Target, addiction module toxin RelE: MKVNFDIELLPEAVDFLEQLEEKAREKIYYNLRKSQFVNELFKKLNDFIWEFRTLHNNKAYRLFAFWDKTAAQKILVITTHGILKKTQKTPTKEIKKAEEIRRLYLEYKLQKNQQT

Starting minibinder: SELEELRREMKRLVRRLVELAEEGNEEAFREGDRVIERMRRVFRRRLRVLAEEADEEEINKYTVRLFEVLARIARIKERLIRIRAR

Folding the sequences together gives this model.
Amino acid sequence: MKVNFDIELLPEAVDFLEQLEEKAREKIYYNLRKSQFVNELFKKLNDFIWEFRTLHNNKAYRLFAFWDKTAAQKILVITTHGILKKTQKTPTKEIKKAEEIRRLYLEYKLQKNQQT
Amino acid sequence: SELEELRREMKRLVRRLVELAEEGNEEAFREGDRVIERMRRVFRRRLRVLAEEADEEEINKYTVRLFEVLARIARIKERLIRIRAR
Repeated sequence: MKVNFDIELLPEAVDFLEQLEEKAREKIYYNLRKSQFVNELFKKLNDFIWEFRTLHNNKAYRLFAFWDKTAAQKILVITTHGILKKTQKTPTKEIKKAEEIRRLYLEYKLQKNQQT
Repeated sequence: SELEELRREMKRLVRRLVELAEEGNEEAFREGDRVIERMRRVFRRRLRVLAEEADEEEINKYTVRLFEVLARIARIKERLIRIRAR
């Protein structure tokens, strides 16, 4: 069984996960692992932002993410932050937040790669 | 087992990263980046071994532990980035 991508958790994603009840957090971790092998729980939102989806006790959890393909030898998915979805539509502000986190992350990676 | 060996290696790398964060100088920051990259490789290896060797109950057990380690790595990396920004 082949893993399609590696996952990294950024601090705000960790903050969200640590605030959840144990069973909800465990379900999210299980679904993150499943998403590495199948596409059903990891969906594209726009050109850059994707989301991991988890349903637990009728609550819809979302972890926002983006692809980091800057490493030559691996494909990495970076989780930015998470929400408990309170409406049927993902709030635009959360997508914009994920885009800003992506921008800052990629700027950091560019600076690191230029250092010798 | 290979899972236990990789678990022990991850623990050593986390400890090393904590030590580097306490030193807080530019050399420690650069070494910290190298440690983080090695931790990613160990994590990927653990996922592959888990998918190949474990039954469903073991997969569930180790999955939680793997992501808890990832969360700890994220916290330490954030500290290292803040130290460099000073």

All structures and binding effects here are computed predictions, not experimental findings.

## Variant 1

Is the binder's Arg84→Gln variant predicted to bind better than the start?

Result: No, it is predicted to be comparable. Arg84 hydrogen bonds to target Gln115, while glutamine finds no lasting partner, so that bond appears dispensable. The start remains the running best.

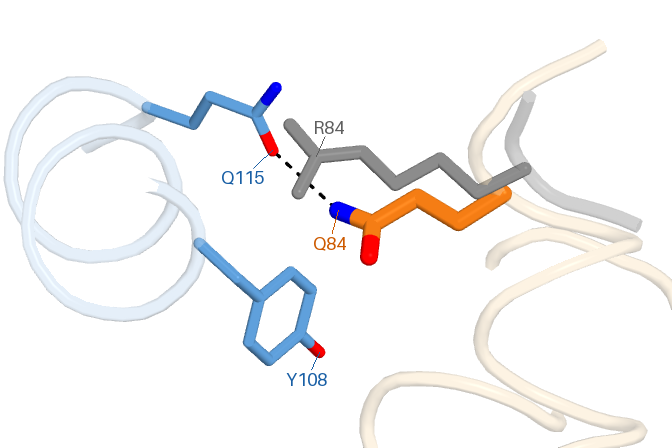
Arg84→Gln near target Tyr108 and Gln115, with the old side chain gray, the new one orange and target residues blue. Only one of the repeated predictions is pictured each time, with dashes for its possible hydrogen bonds; the text counts only contacts that most of the models share.

## Variant 2

Does binding rise after Phe67→Val?

Result: No, predicted binding falls sharply. Phe67, on binder helix 3, nestles against target Ile7, Tyr29, Leu32 and Arg33. With valine, the binder has no reliable placement, probably because the small side chain cannot fill this largely hydrophobic patch.

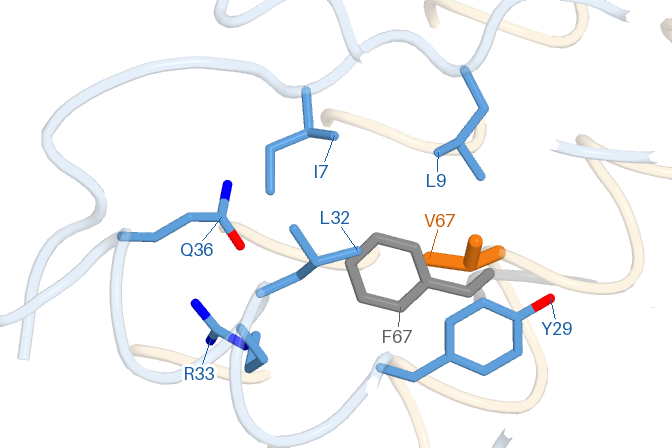
Phe67→Val among target Ile7, Tyr29, Leu32 and Arg33.

## Variant 3

Is the Arg75→Lys variant a stronger binder than the running best, or a weaker one?

Result: Neither; it is predicted to bind equivalently. Lysine keeps the contact with target Val14 and the salt bridge to target Asp15, but loses the bridge to target Glu18. Binder Ala51 and Leu70 also lose contacts. A long, positive side chain may be sufficient here, and Arg75 stays.

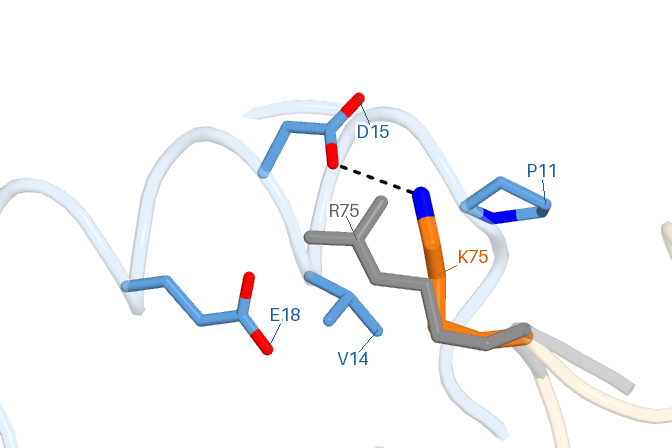
Arg75→Lys beside target Val14, Asp15 and Glu18.

## Variant 4

Is Glu26→Arg + Val64→Asp + Lys77→Glu likely to hurt the interaction?

Result: Yes, it is predicted to hurt badly, and no dependable complex emerges. Binder Glu26 has no regular partner, but Val64 touches the target's Glu26 and Lys77 pairs with target Glu8. Both new acids would face negative charges, so repulsion is plausible, though no mutation is tested alone.

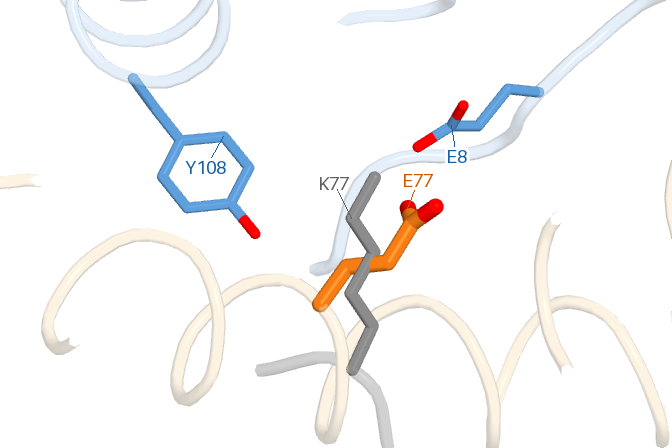
Lys77→Glu, laid onto the earlier pose, near target Glu8 and Tyr108.

## Variant 5

Which word fits binding after Phe67→Leu + Glu78→Asp + Arg84→Val: stronger or weaker?

Result: Weaker, by a wide predicted margin, with no trustworthy placement. The mutations remove the Phe67 ring, shorten the side chain resting on target Pro11 and give up the hydrogen bond to target Gln115. Variants 1 and 2 make the ring the leading suspect.

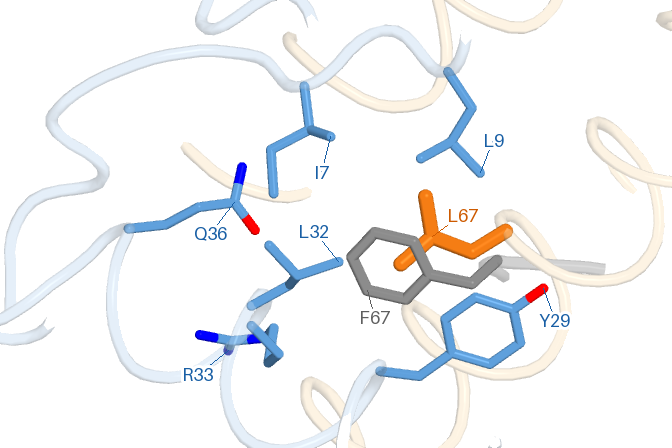
Phe67→Leu among target Ile7, Tyr29, Leu32 and Arg33.

## Variant 6

Does Asp33→Pro + Arg44→Leu + Phe67→Lys weaken binding?

Result: Yes, predicted binding is far weaker, and the bound arrangement is uncertain. In the running best, Asp33 touches target Lys112 and Arg44 forms a salt bridge with target Asp6. Proline may distort binder helix 2, leucine cannot keep the bridge, and lysine would bring charge into the patch that holds Phe67.

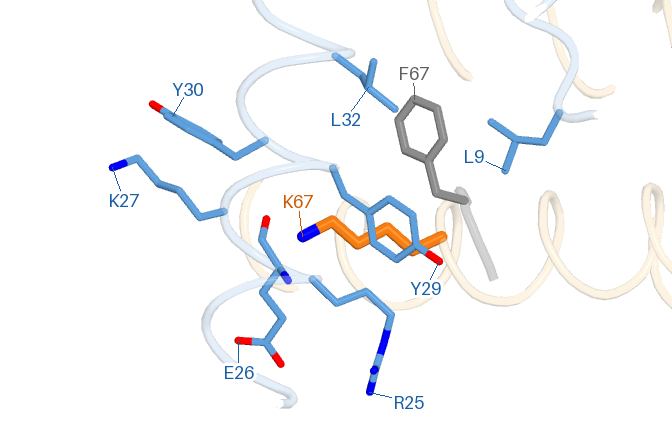
Phe67→Lys, laid onto the earlier pose, near target Leu9, Tyr29 and Leu32.

## Variant 7

Is the Phe43→Arg variant predicted to be the better binder?

Result: No, it is predicted to be worse. Phe43 makes no persistent target contact, whereas arginine hydrogen bonds to the backbone of target Ile7. However, binder Arg44 now lies near target Lys74. That repulsion, or lost packing within the binder, may outweigh the new bond.

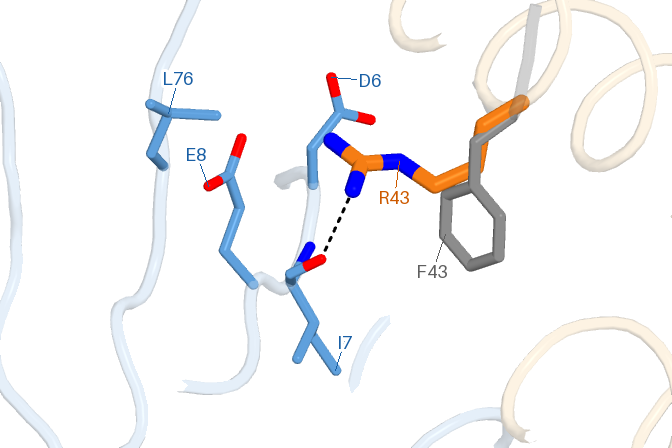
Phe43→Arg near target Asp6, Ile7 and Glu8.

## Variant 8

Does binding rise after Glu37→Arg + Phe67→Lys + Lys77→Asn?

Result: No, computed binding falls steeply, without a convincing pose. Glu37 pairs with target Lys74 and Lys112, which arginine would probably repel. The Phe67 ring and the bridge from Lys77 to target Glu8 also go, so the causes cannot be separated.

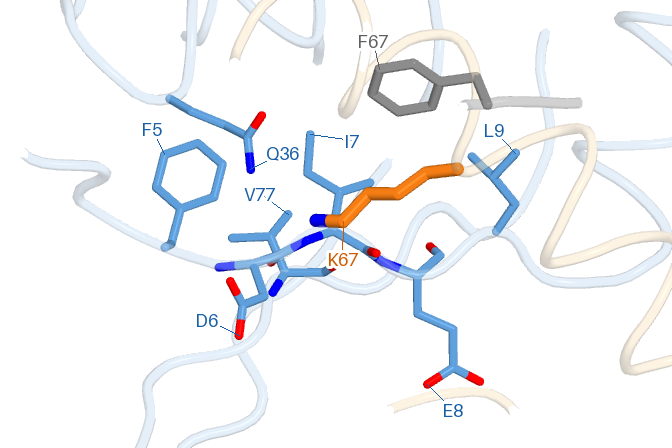
Phe67→Lys, laid onto the earlier pose, near target Ile7, Leu9 and Gln36.

## Variant 9

Which better describes the Phe29→Gln + Asn60→Phe + Ile81→Val variant: a stronger binder or a weaker one?

Result: A far stronger predicted binder. Asn60 touches only target Tyr30, while phenylalanine also reaches target Glu26. Val81 keeps the contact with target Tyr108, and Gln29 gives up a glancing one with that residue. Binder Arg40 gains packing against target Leu76, and binder Arg44 and Leu47 against target Val3, although binder Arg44, Thr63 and Phe67 shed some earlier packing.

The broader ring at position 60 plausibly helps, but its share is not isolated. All three mutations carry forward as the running best.

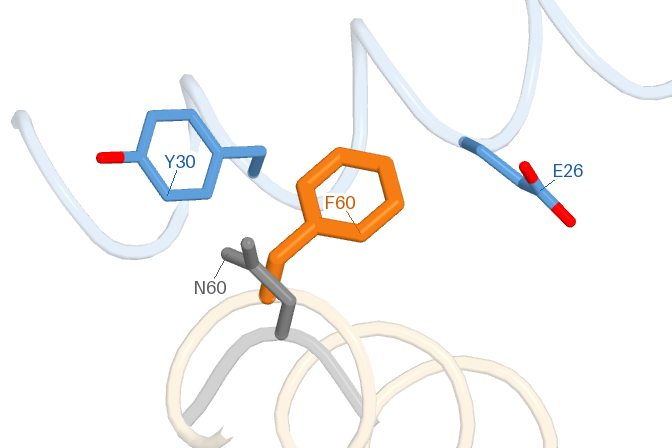
Asn60→Phe beside target Glu26 and Tyr30.

## Variant 10

Would you expect Gln29→Phe + Phe67→Leu + Lys77→Phe to hurt the interaction?

Result: Yes, the predicted harm is large, and the binder cannot be placed reliably. Position 29 simply reverts. Likelier causes are the loss of the ring against target Tyr29, Leu32 and Arg33, and of the salt bridge to target Glu8.

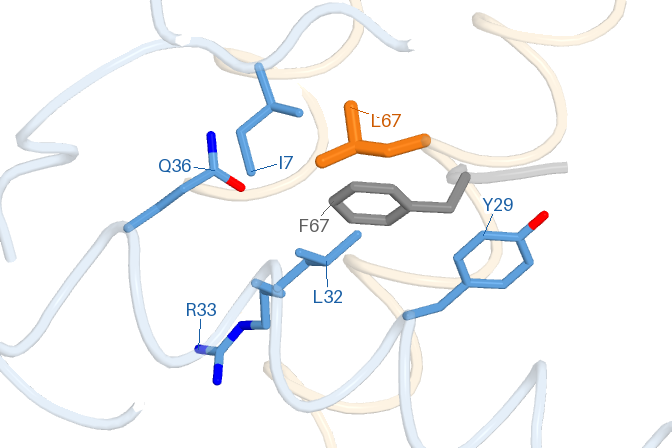
Phe67→Leu, laid onto the earlier pose, among target Tyr29, Leu32 and Arg33.

## Variant 11

Stronger or weaker: which fits binding after Leu70→Phe?

Result: Much weaker, as modelled. Both side chains rest against target Leu9. Elsewhere, binder Arg44 and Leu47 lose target Val3, Leu47 also loses target Phe37, and binder Arg40 nears the like-charged target Lys74. Binder Glu37 and Phe67 regain contacts, but the bulkier ring may shift the binder into a poorer overall fit.

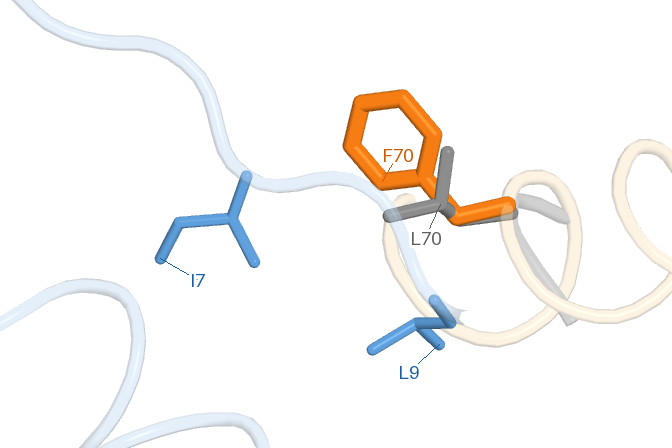
Leu70→Phe beside target Ile7 and Leu9.

## Variant 12

Does Arg48→Glu weaken binding?

Result: No, it strengthens predicted binding. Arg48, on helix 2, only grazes target Met1 and Val3. Glutamate lies against target Lys2 and Val3 and hydrogen bonds to the Val3 backbone. Its carboxylate can accept a bond from a backbone NH, which may explain the gain.

Binder Gln29 now also engages target Tyr108 and Lys112, and binder Arg40 meets target Asp6. Glu48 joins the running best.

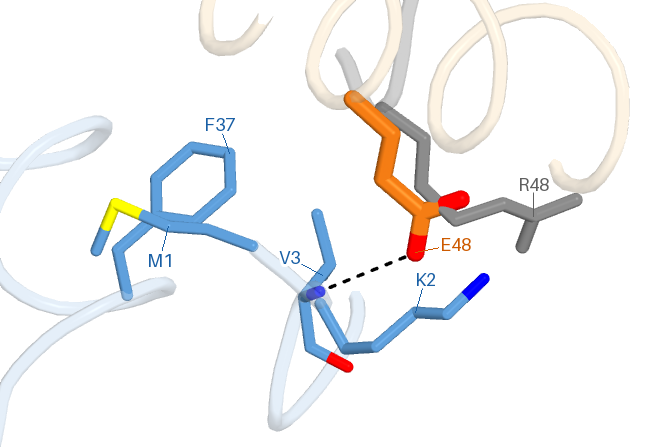
Arg48→Glu beside target Met1, Lys2 and Val3.

## Variant 13

Is the Thr63→Asn variant predicted to be the better binder?

Result: No, it is predicted to be worse. Asparagine keeps the contact with target Arg33 and adds a hydrogen bond to the backbone of target Tyr29, but binder Gln29 loses both partners. A local gain seems to come at the cost of fit elsewhere.

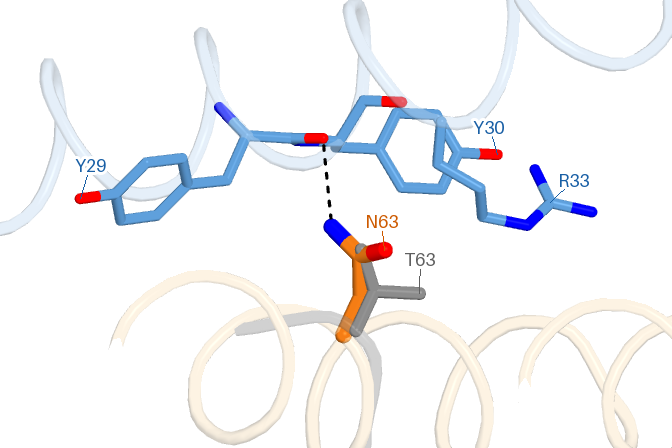
Thr63→Asn near target Tyr29, Tyr30 and Arg33.

## Variant 14

Does binding rise after Glu56→Tyr?

Result: No, predicted binding drops greatly. Glu56, on helix 3, hydrogen bonds to target Tyr30. A bulky, neutral ring may fit poorly there, but without a credible pose the cause remains uncertain.

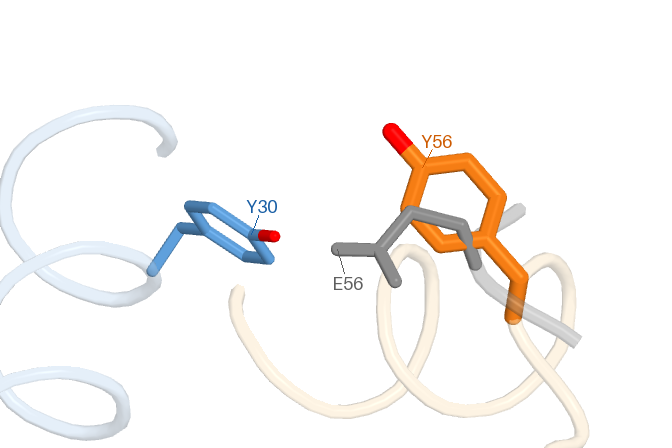
Glu56→Tyr, laid onto the earlier pose, beside target Tyr30.

## Variant 15

Does Gln29→Leu + Glu48→Asp + Ile73→Leu give a stronger binder than the running best, or a weaker one?

Result: A far weaker one, by prediction. Leu29 loses the contacts with target Tyr108 and Lys112. Asp48 keeps the backbone hydrogen bond but no longer packs against target Lys2 and Val3, perhaps because it is shorter. Binder Arg40 and Leu47 lose packing too, while position 73 has no lasting target contact either way. No single mutation can be blamed.

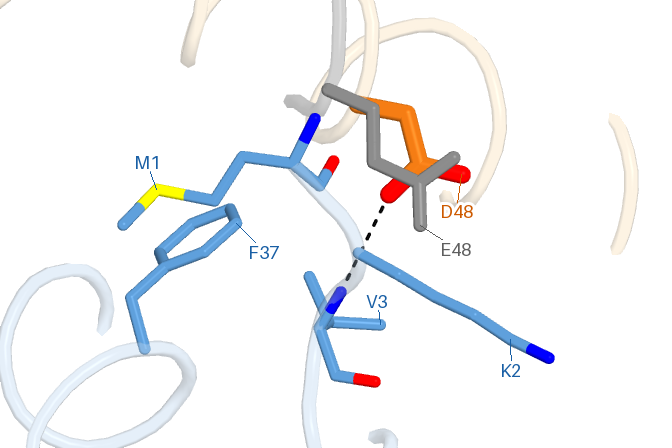
Glu48→Asp beside target Lys2 and Val3.

## Variant 16

Is Glu48→Met + Arg75→Met + Arg84→Asp likely to hurt the interaction?

Result: Yes, it is expected to hurt severely, and no clear binding mode appears. Methionine is a poor substitute both for the hydrogen bond to target Val3 and for the salt bridges to target Asp15 and Glu18. These losses may matter more than the change beside target Gln115.

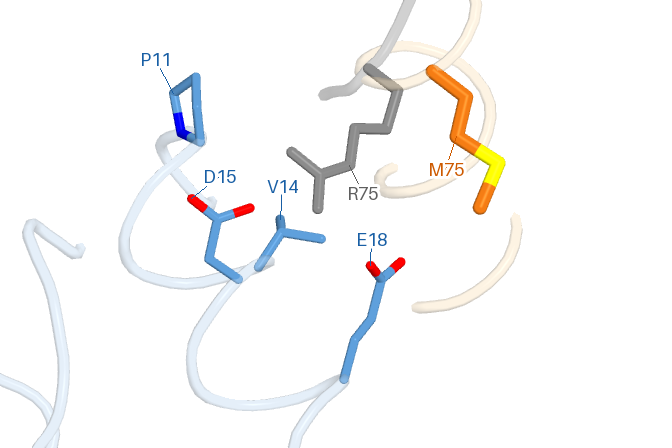
Arg75→Met, laid onto the earlier pose, near target Val14, Asp15 and Glu18.

## Variant 17

Is binding stronger or weaker after Glu48→Ser + Glu56→Phe + Arg84→Glu?

Result: Far weaker in the prediction, with the pose unresolved. The original side chains hydrogen bond to target Val3, Tyr30 and Gln115, respectively. Serine may be too short and phenylalanine has no polar group, but their separate effects are unknown.

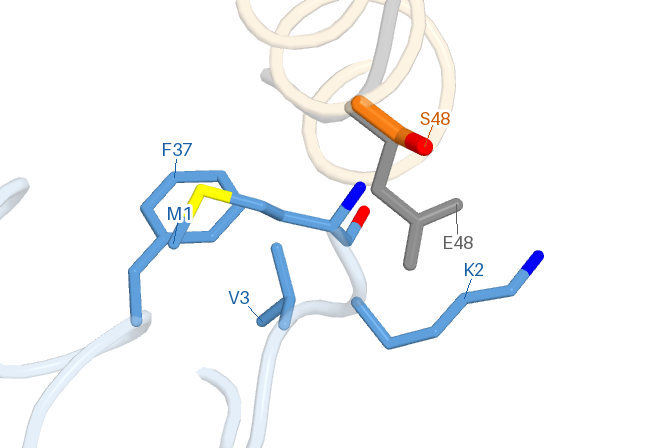
Glu48→Ser, laid onto the earlier pose, near target Lys2 and Val3.

## What this target wants

The overall best is variant 12, which carries Phe29→Gln + Arg48→Glu + Asn60→Phe + Ile81→Val and is predicted to bind far better than the start.

Final sequence: SELEELRREMKRLVRRLVELAEEGNEEAQREGDRVIERMRRVFRRRLEVLAEEADEEEIFKYTVRLFEVLARIARIKERLVRIRAR

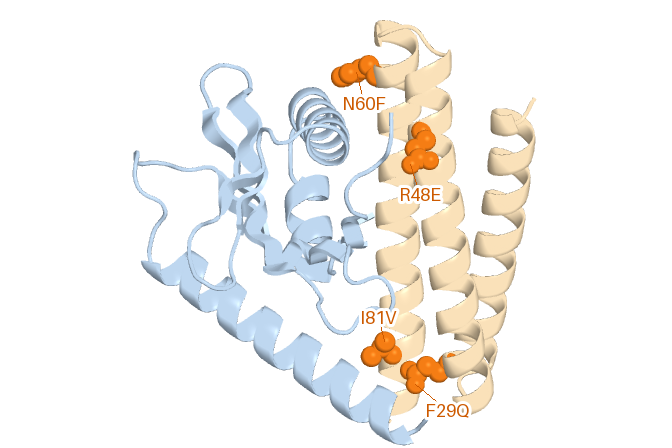
The final complex, with the target pale blue, the binder pale orange and side chains that differ from the start as orange spheres.

On binder helix 3, the predictions favor closely fitted nonpolar side chains: Phe67 against target Tyr29, Leu32 and Arg33, and Leu70 against target Ile7 and Leu9. Thr63 suits target Arg33, and Glu56 supplies a hydrogen bond to target Tyr30. Phe60 probably helps beside the same tyrosine, though it is only tested in combination.

On helix 2, they favor Glu48 reaching the backbone of target Val3, and possibly a polar Gln29 beside target Tyr108. Positive side chains complement the target's acids: binder Arg44 meets target Asp6, binder Arg40 and Lys77 meet target Glu8, and binder Arg75 meets target Asp15 and Glu18. In the starting design, lysine at 75 and glutamine at 84 are each tolerated.

The predictions argue against shrinking Phe67, enlarging Leu70, placing tyrosine at 56 and, less directly, setting like charges face to face. They also caution against judging a mutation by one new hydrogen bond, since Arg43 and Asn63 each add one yet lower predicted binding.